Interviewer: The target is a bacterial aldoketomutase, with this sequence: MANTLGQYCITVTDLERSVAFYRDVLGLLDLQRISIPGAEEAILGAADSDGRIQLAQRDDVPGPIDHGNALWKFYLYCDDVQAVYDAALAAGATSDMAPTPLEGWPVIAAFIRDPDGYSIEMLQRLQG

The starting design is a 94-residue minibinder: QRPTPADRAALRQLAELLETFARNAGRHGVSAEQFARVLNYRALYGSPAYRRHAEARARIQRRATRIYRANGGGVMASMSPAERRRYRRQLQQQ

Co-folded model of the target and the binder:
């Protein structure tokens, strides 16, 4: 039996705005809410996979988010990257790269920024 | 209440973006539920101009919805993948 990787937790400035983005625009499920001293949190993911993102609105980080230079991007695997990308832009996300087939890889990739500026690489695998 | 020139420009840009989204959403078989969720998100968290002008927002949303349906929105959600491919081809010929 091997250990499994859990969710990554990112700090957000407005929990409900971010939950709505990941749920209503990116299509994830709002799986769990957590209230702890100093933070309100939500965990989102898909019902049929283990992948999870945790969103935390922390009292000691009212905003804006200092992204630094270490955490580069998160991944979202999509059945139809063009559809998700169009939905994200319609919702007000900024684009760093429109859906593009990557040379040498069987994928289409796109990059967007979430409401707090976190970079999301969206990938559609071509042919399974 | 009439939008300022700056608000009109922002509303026009958003309308164009949402019409593009609506056309592509219809053609790609985005469900009516997902389409509505994206429009609602923009209404709640969109630009100040969009939030300030409820009548303009409603008109933009109604037009985007008409475009979505005209491009196969809602209809393709009940189709098989093969049916969707045929339907998309037919729409591109129009």
């Amino acid at each position: 039996m091997a250990n499994t990787l859990g969710q990554y937790c990112i700090t957000v400035t407005d929990l409900e705005r971010s939950v709505a983005f990941y749920r209503d625009v990116l299509g994830l499920l709002d799986l769990q809410r957590i209230s702890i001293p100093g933070a309100e949190e939500a965990i989102l993911g898909a019902a049929d996979s283990d992948g999870r993102i945790q969103l935390a609105q922390r009292d000691d980080v009212p905003g804006p988010i200092d992204h630094g230079n270490a955490l580069w991007k998160f991944y979202l695997y999509c059945d139809d990257v063009q559809a998700v990308y169009d939905a994200a832009l319609a919702a007000g996300a900024t684009s760093d790269m429109a859906p593009t087939p990557l040379e040498g890889w069987p994928v289409i990739a796109a990059f967007i920024r979430d409401p707090d500026g976190y970079s999301i690489e969206m990938l559609q695998r071509l042919q399974g | 209440q009439r939008p300022t020139p700056a608000d009109r420009a922002a509303l026009r840009q958003l309308a164009e973006l949402l019409e593009t989204f609506a056309r592509n959403a219809g053609r790609h078989g985005v469900s009516a539920e997902q389409f509505a969720r994206v429009l609602n998100y923009r209404a709640l968290y969109g630009s100040p101009a969009y939030r300030r002008h409820a009548e303009a927002r409603a008109r933009i949303q109604r037009r985007a919805t008409r475009i979505y349906r005209a491009n196969g929105g809602g209809v393709m959600a009940s189709m098989s993948p093969a049916e969707r491919r045929r339907y998309r081809r037919q729409l591109q010929q129009q």

Where do they meet?

Designer: Mainly on two helical stretches of the target, where alanine-rich surface is bordered by charged residues. From binder helix 1, Leu17, Leu18, Phe21 and Asn24 cover the region from target Asp86 to Ala90. From helix 2, Gln34, Arg37, Val38, Tyr41, Arg42 and Tyr45 reach the region from target Arg17 to Val25, plus Ala87 and Ala91. All structures and outcomes here are computed rather than measured, with each effect drawn from comparing predicted interfaces.

Interviewer: The first round puts lysine in place of binder Asn24 and tyrosine in place of Arg37. Does that at least match the parent, our best design so far?

Designer: No, it is predicted to fall far short. In the parent, Asn24 hydrogen-bonds to target Asp86, and Arg37 lies against target Asp24, a natural charge partner. The variant has no reliable placement on the target, and neither change can be blamed alone.

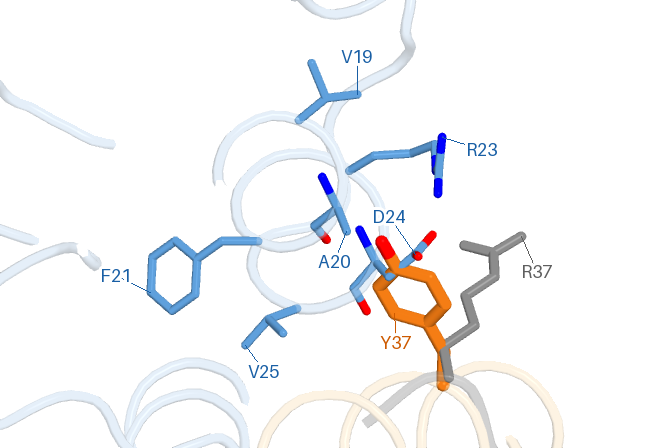
Tyrosine in place of Arg37, overlaid on the parent's pose near target Arg23 and Asp24, with the old side chain gray, the new orange and target residues blue. Dashes in these pictures mark polar contacts in a single prediction; the description keeps to bonds found in a majority of the models.

Interviewer: With glutamine in place of Leu14, lysine in place of Asn24 and asparagine in place of Gln34, does the binder hold more tightly?

Designer: Yes, in the prediction, and this becomes the parent. The contacts don't explain it well. Position 14, in helix 1, has no lasting contact either way. Lys24 touches target Asp86 without the old hydrogen bond, and the shorter Asn34 loses the bonds to the backbone of target Asp24 and Val25. Target Ala90 gains binder Arg42 but loses Leu18.

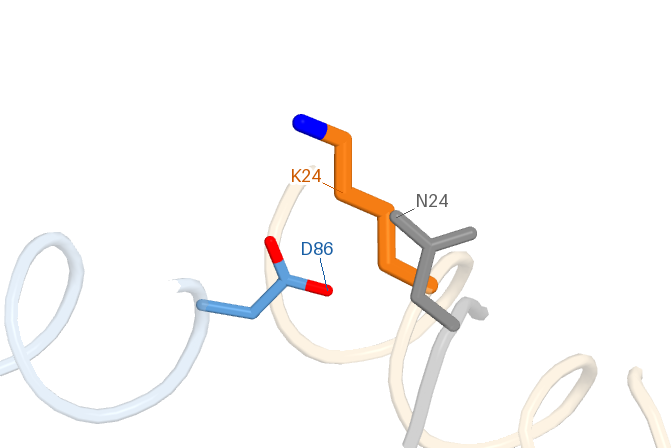
Lysine in place of Asn24, beside target Asp86.

Interviewer: Would binding be better or worse with isoleucine in place of binder Phe21?

Designer: Far worse, as modelled. The ring covers target Asp86, Ala87 and Ala90, and with isoleucine no convincing complex forms. A smaller, branched side chain probably cannot cover that patch.

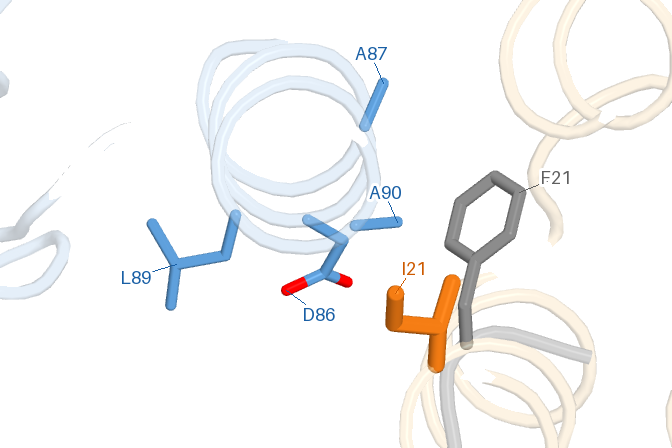
Isoleucine in place of binder Phe21, overlaid on the parent's pose near target Asp86, Ala87 and Ala90.

Interviewer: Is leucine in place of binder Phe21, with isoleucine in place of Tyr41, harmful or helpful?

Designer: Very harmful, the prediction suggests. Tyr41 bridges both target stretches, touching their Ala20, Phe21, Val25 and Ala91. With both binder rings gone, the docking becomes uncertain. Hydrophobic character alone seems insufficient, though the two effects cannot be separated.

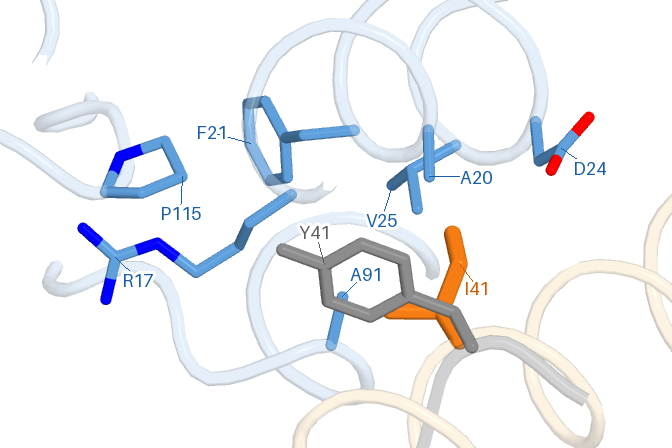
Isoleucine in place of Tyr41, overlaid on the parent's pose near target Ala20, Phe21, Val25 and Ala91.

Interviewer: How does affinity respond to aspartate in place of Tyr41, tyrosine in place of Arg42 and methionine in place of Tyr45?

Designer: Predicted affinity drops steeply. Besides Tyr41's bridge, the parent has Arg42 bonding to the backbone of target Ala90 and Ala91, and Tyr45 resting on target Arg17. The variant finds no dependable position. Burying aspartate against nonpolar surface is a plausible cost, but it isn't isolated.

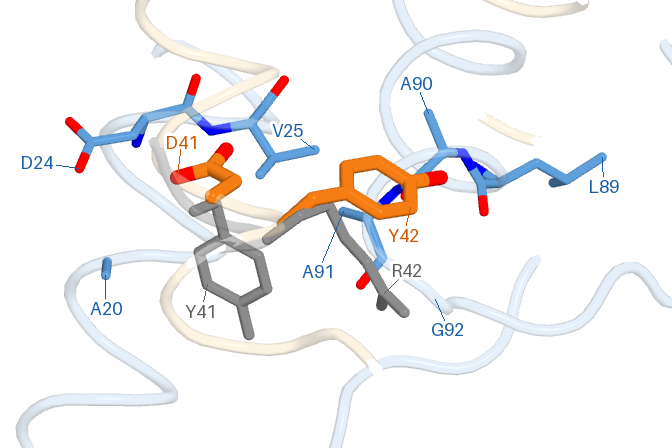
Aspartate in place of Tyr41 and tyrosine in place of Arg42, overlaid on the parent's pose near target Ala20, Val25, Ala90 and Ala91.

Interviewer: Take isoleucine in place of binder Phe21 and serine in place of Tyr41. Is that at least as good as the parent?

Designer: No, it is expected to be far weaker. The rings over target Ala87 and Val25 are again missing, and no clear binding mode emerges. Small, polar serine probably covers little, but the isoleucine is already very damaging alone.

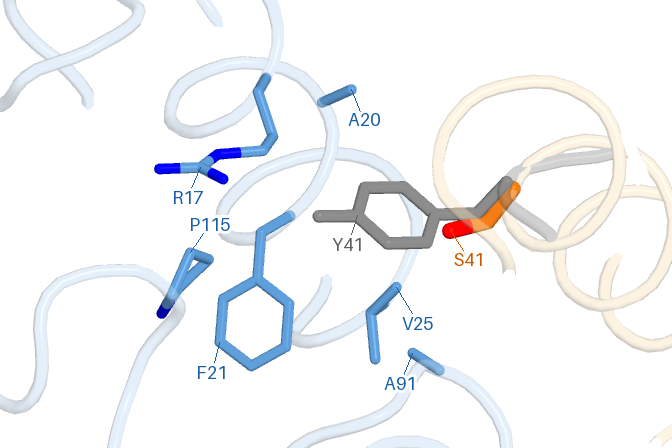
Serine in place of Tyr41, overlaid on the parent's pose near target Ala20, Phe21, Val25 and Ala91.

Interviewer: Does valine in place of Arg42 make binding tighter?

Designer: Yes, it is predicted to, and valine is carried forward. It gives up the hydrogen bonds to the backbone of target Ala90 and Ala91 but still touches Ala91. Binder Gln14 now bonds to the backbone of target Ala90, Leu18 regains that alanine, and Leu17 meets target Leu89. Meanwhile binder Phe21 leaves Ala90, and binder His28 leaves target Gln82 and Ala83. A compact side chain may let helix 1 settle better.

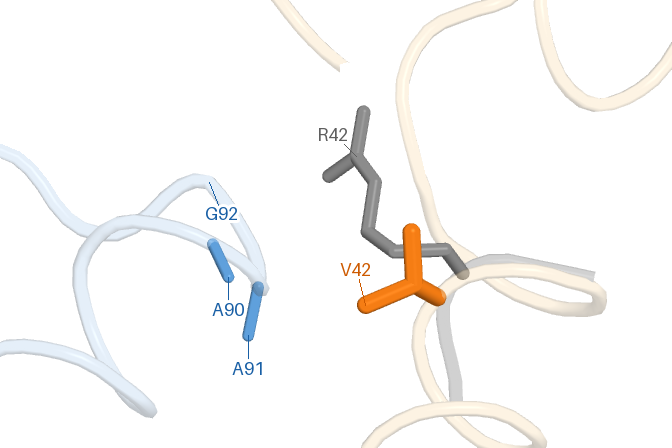
Valine in place of Arg42, near target Ala90, Ala91 and Gly92.

Interviewer: Better or worse with glutamine in place of Asn34 and arginine in place of Leu44, both in helix 2?

Designer: Better, as computed, and both stay. Asn34 only grazes target Asp24, whereas the longer glutamine hydrogen-bonds to its backbone. Binder His28 also regains target Gln82. Position 44 makes no lasting contact either way, so the bond is a tempting explanation, but the credit belongs to the pair.

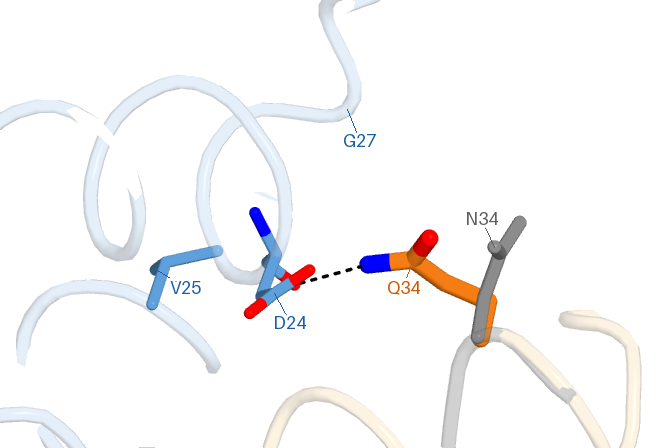
Glutamine in place of Asn34, near target Asp24 and Val25.

Interviewer: Does phenylalanine in place of Gln14, with asparagine in place of Arg44, help or harm?

Designer: It harms predicted binding badly. Phenylalanine cannot reproduce glutamine's bond to the backbone of target Ala90, while Arg44 has no persistent contact to lose. That suggests position 14, but the changes come together and the variant's placement is unreliable.

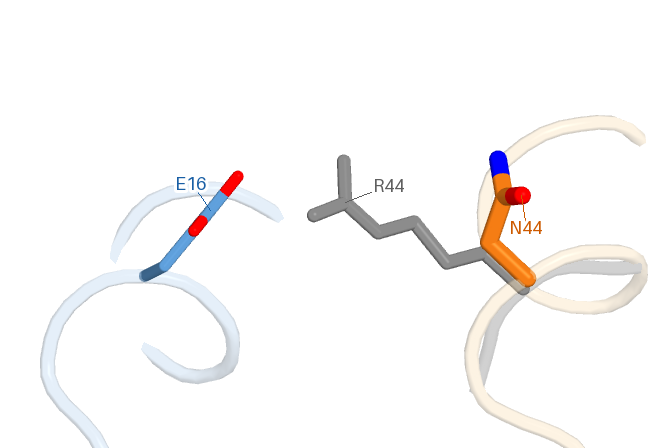
Asparagine in place of Arg44, overlaid on the parent's pose near target Glu16.

Interviewer: What happens to affinity with arginine in place of Gln34, isoleucine in place of Val38 and leucine in place of Ile60?

Designer: It is expected to fall. Arg34 bonds to the backbone of target Val25 instead of Asp24. Val38 sits against target Ala87, whereas Ile38 only brushes it, Asp24 and Val25. Position 60, in helix 4, stays out of the interface. Target Ala90 trades binder Leu18 for Phe21, and Tyr45 loses target Ala20. Extra bulk may disturb the seating of helix 2.

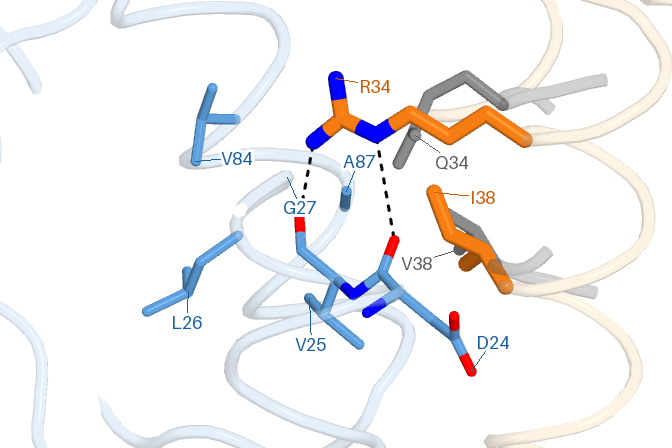
Arginine in place of Gln34 and isoleucine in place of Val38, near target Asp24, Val25 and Ala87.

Interviewer: Does alanine in place of Val30, in a binder loop, with phenylalanine in place of Tyr41, keep up with the parent?

Designer: No, it is modelled as far worse. Phe41 touches the same target residues as tyrosine, and Ala30 loses only a faint contact with target Ala83. Yet binder Leu17 comes off target Leu89 and Ala90, and Leu18 off Ala90. The local contacts don't reveal whether the missing hydroxyl or the smaller loop residue is responsible.

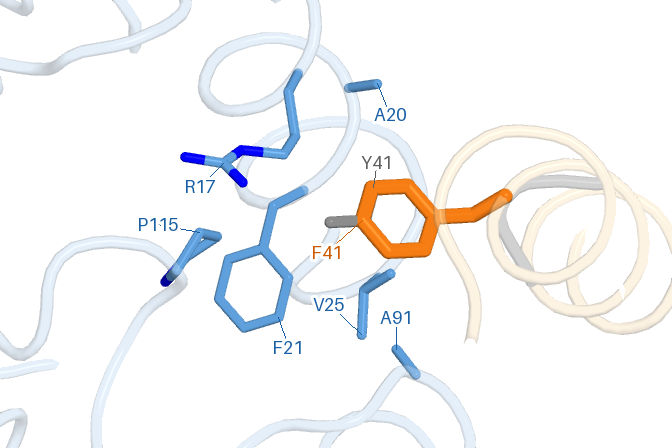
Phenylalanine in place of Tyr41, near target Ala20, Phe21, Val25 and Ala91.

Interviewer: Is binding tighter with histidine in place of Lys24?

Designer: Yes, by prediction, and this is the new parent. Lysine rests on target Asp86, while histidine hydrogen-bonds to Asp80 in a target loop and lies against it, Gln82 and Ala83. Binder His28 loses Gln82. A compact polar ring seems to suit this edge by both packing and bonding.

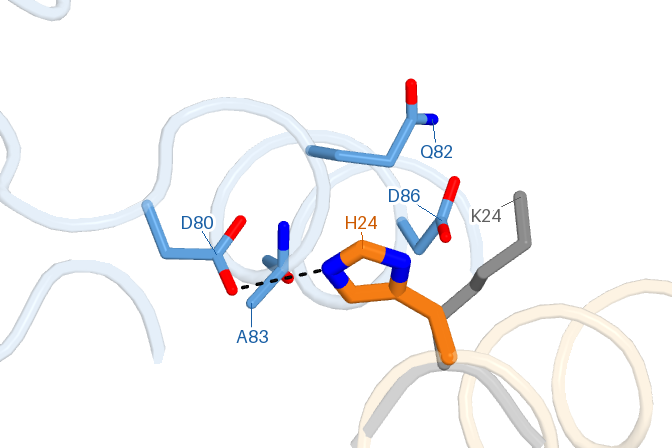
Histidine in place of Lys24, near target Asp80, Gln82, Ala83 and Asp86.

Interviewer: Would the binder do better or worse with proline in place of Leu18?

Designer: Much worse, as computed. Proline scarcely reaches target Ala90, where leucine packs, and binder Gln14 and Gln34 lose their bonds to the target backbone. Proline lacks the amide hydrogen a helix relies on, so it may distort helix 1.

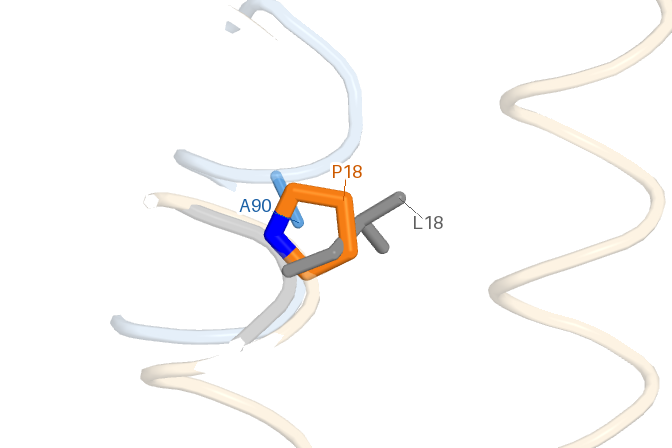
Proline in place of Leu18, beside target Ala90.

Interviewer: Is asparagine in place of His24, with alanine in place of Val30, helpful or harmful?

Designer: Harmful, according to the prediction. Asn24 bonds to target Asp86 but gives up histidine's hold on Asp80, Gln82 and Ala83, and Ala30 loses its light touch on Ala83. Reduced coverage of that edge may be the cost.

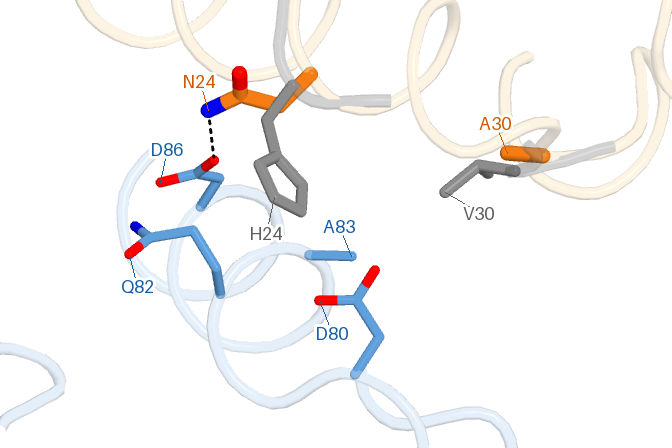
Asparagine in place of His24 and alanine in place of Val30, near target Asp80, Gln82, Ala83 and Asp86.

Interviewer: How does asparagine in place of Arg37 affect affinity?

Designer: Predicted affinity is about the same, so the parent keeps arginine. Both lie against target Asp24, which suggests the positive charge is dispensable.

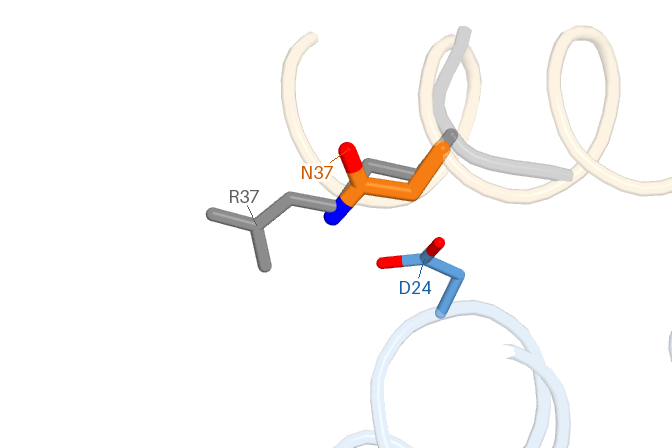
Asparagine in place of Arg37, beside target Asp24.

Interviewer: Does histidine in place of binder Leu17 meet the parent's standard?

Designer: No, it is predicted to fall short. Histidine keeps the contacts with target Leu89 and Ala90 and even adds a hydrogen bond to the Leu89 backbone. Perhaps that doesn't repay taking a polar ring out of water.

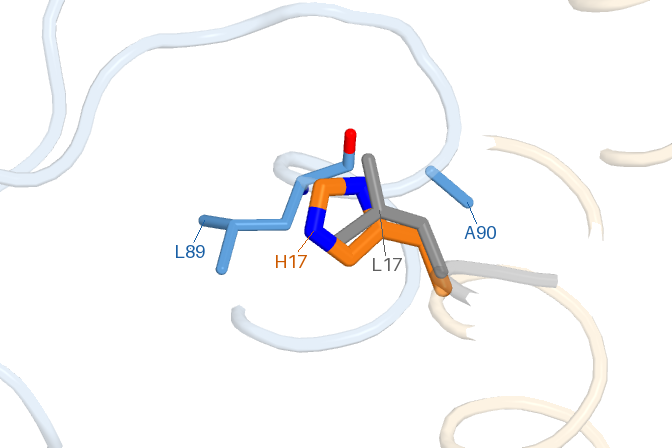
Histidine in place of binder Leu17, near target Leu89 and Ala90.

Interviewer: Does tryptophan in place of Arg37 tighten binding?

Designer: No, modelled binding is far weaker. Both touch target Asp24, so the contacts don't explain it. Since asparagine is tolerated, a bulky aromatic may be ill-suited to this acidic rim, which would also fit the earlier variant carrying tyrosine here.

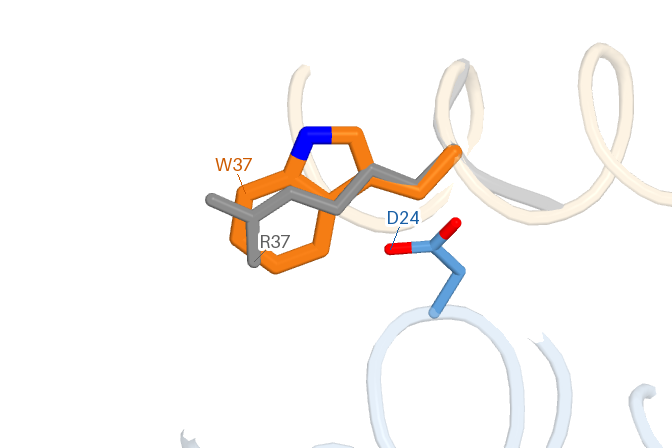
Tryptophan in place of Arg37, beside target Asp24.

Interviewer: And tryptophan in place of binder Phe21, better or worse?

Designer: Worse, in the prediction. It still covers target Asp86 and Ala87 and adds a bond to the backbone of target Ala83. Taken with isoleucine, this suggests that phenylalanine's size and shape matter more than an extra bond.

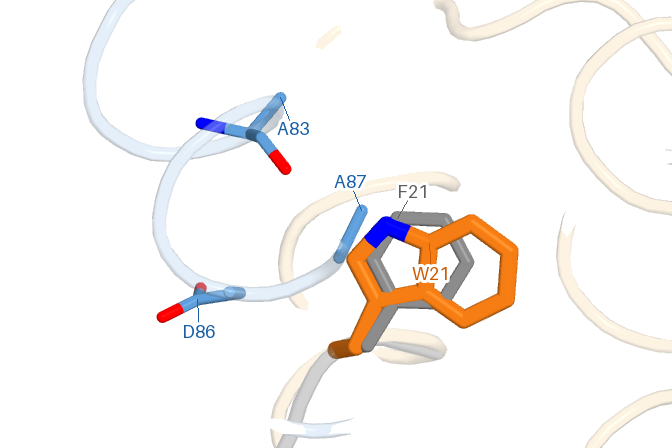
Tryptophan in place of binder Phe21, near target Ala83, Asp86 and Ala87.

Interviewer: Is arginine in place of Leu18 a help or a harm?

Designer: A large predicted harm. Leucine's contact with target Ala90 disappears and the binder shifts. Binder Tyr50 gains a bond to target Asp14, but Gln14 and Gln34 lose their bonds to the target backbone, and Leu17 leaves target Leu89. A long, charged side chain probably fits this nonpolar spot poorly.

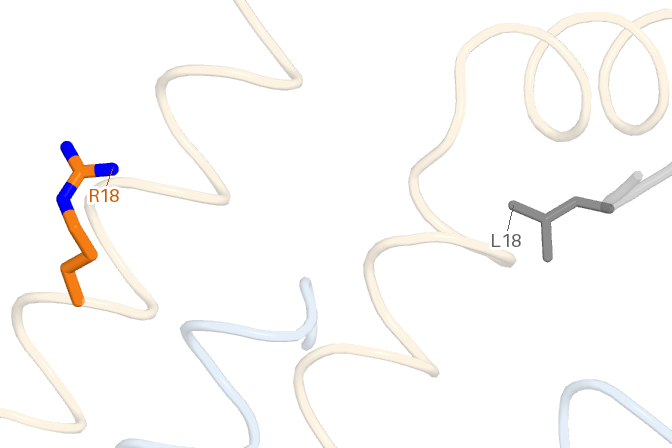
Arginine in place of Leu18, with the parent overlaid on the new pose and no target residue near enough to draw.

Interviewer: Which design comes out best overall?

Designer: The parent that introduces His24. Relative to the start, it has glutamine in place of Leu14, histidine in place of Asn24, valine in place of Arg42 and arginine in place of Leu44. It is predicted to bind far better, with a confidently modelled interface. Its sequence is: QRPTPADRAALRQQAELLETFARHAGRHGVSAEQFARVLNYVARYGSPAYRRHAEARARIQRRATRIYRANGGGVMASMSPAERRRYRRQLQQQ

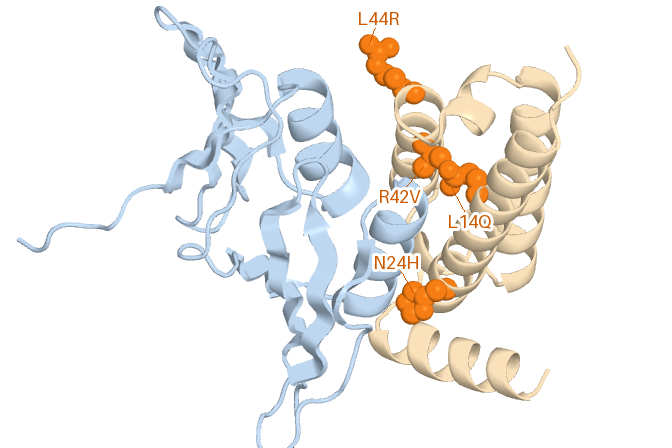
The whole final complex, with the target pale blue, the binder pale orange and side chains that differ from the start as orange spheres.

Interviewer: So what does this target want from a binder?

Designer: The predictions favor an aromatic centre, with binder Phe21 over target Asp86 and Ala87, and Tyr41 bridging the two helical stretches, although Tyr41 is only ever changed alongside other residues. Around it they favor aliphatic side chains on the target's alanines: leucines at binder positions 17 and 18, valine at 42 and, less certainly, valine at 38.

At the edges they favor polar residues: His24 reaching target Asp80 and, on evidence from combined changes, Gln14 and Gln34 bonding to the target backbone. Position 37 accepts arginine or asparagine. They disfavor proline or arginine at 18, histidine at 17, a large aromatic at 37, and either smaller or larger substitutes at 21. An added hydrogen bond is no guarantee of better predicted binding here, where fit appears to count for more.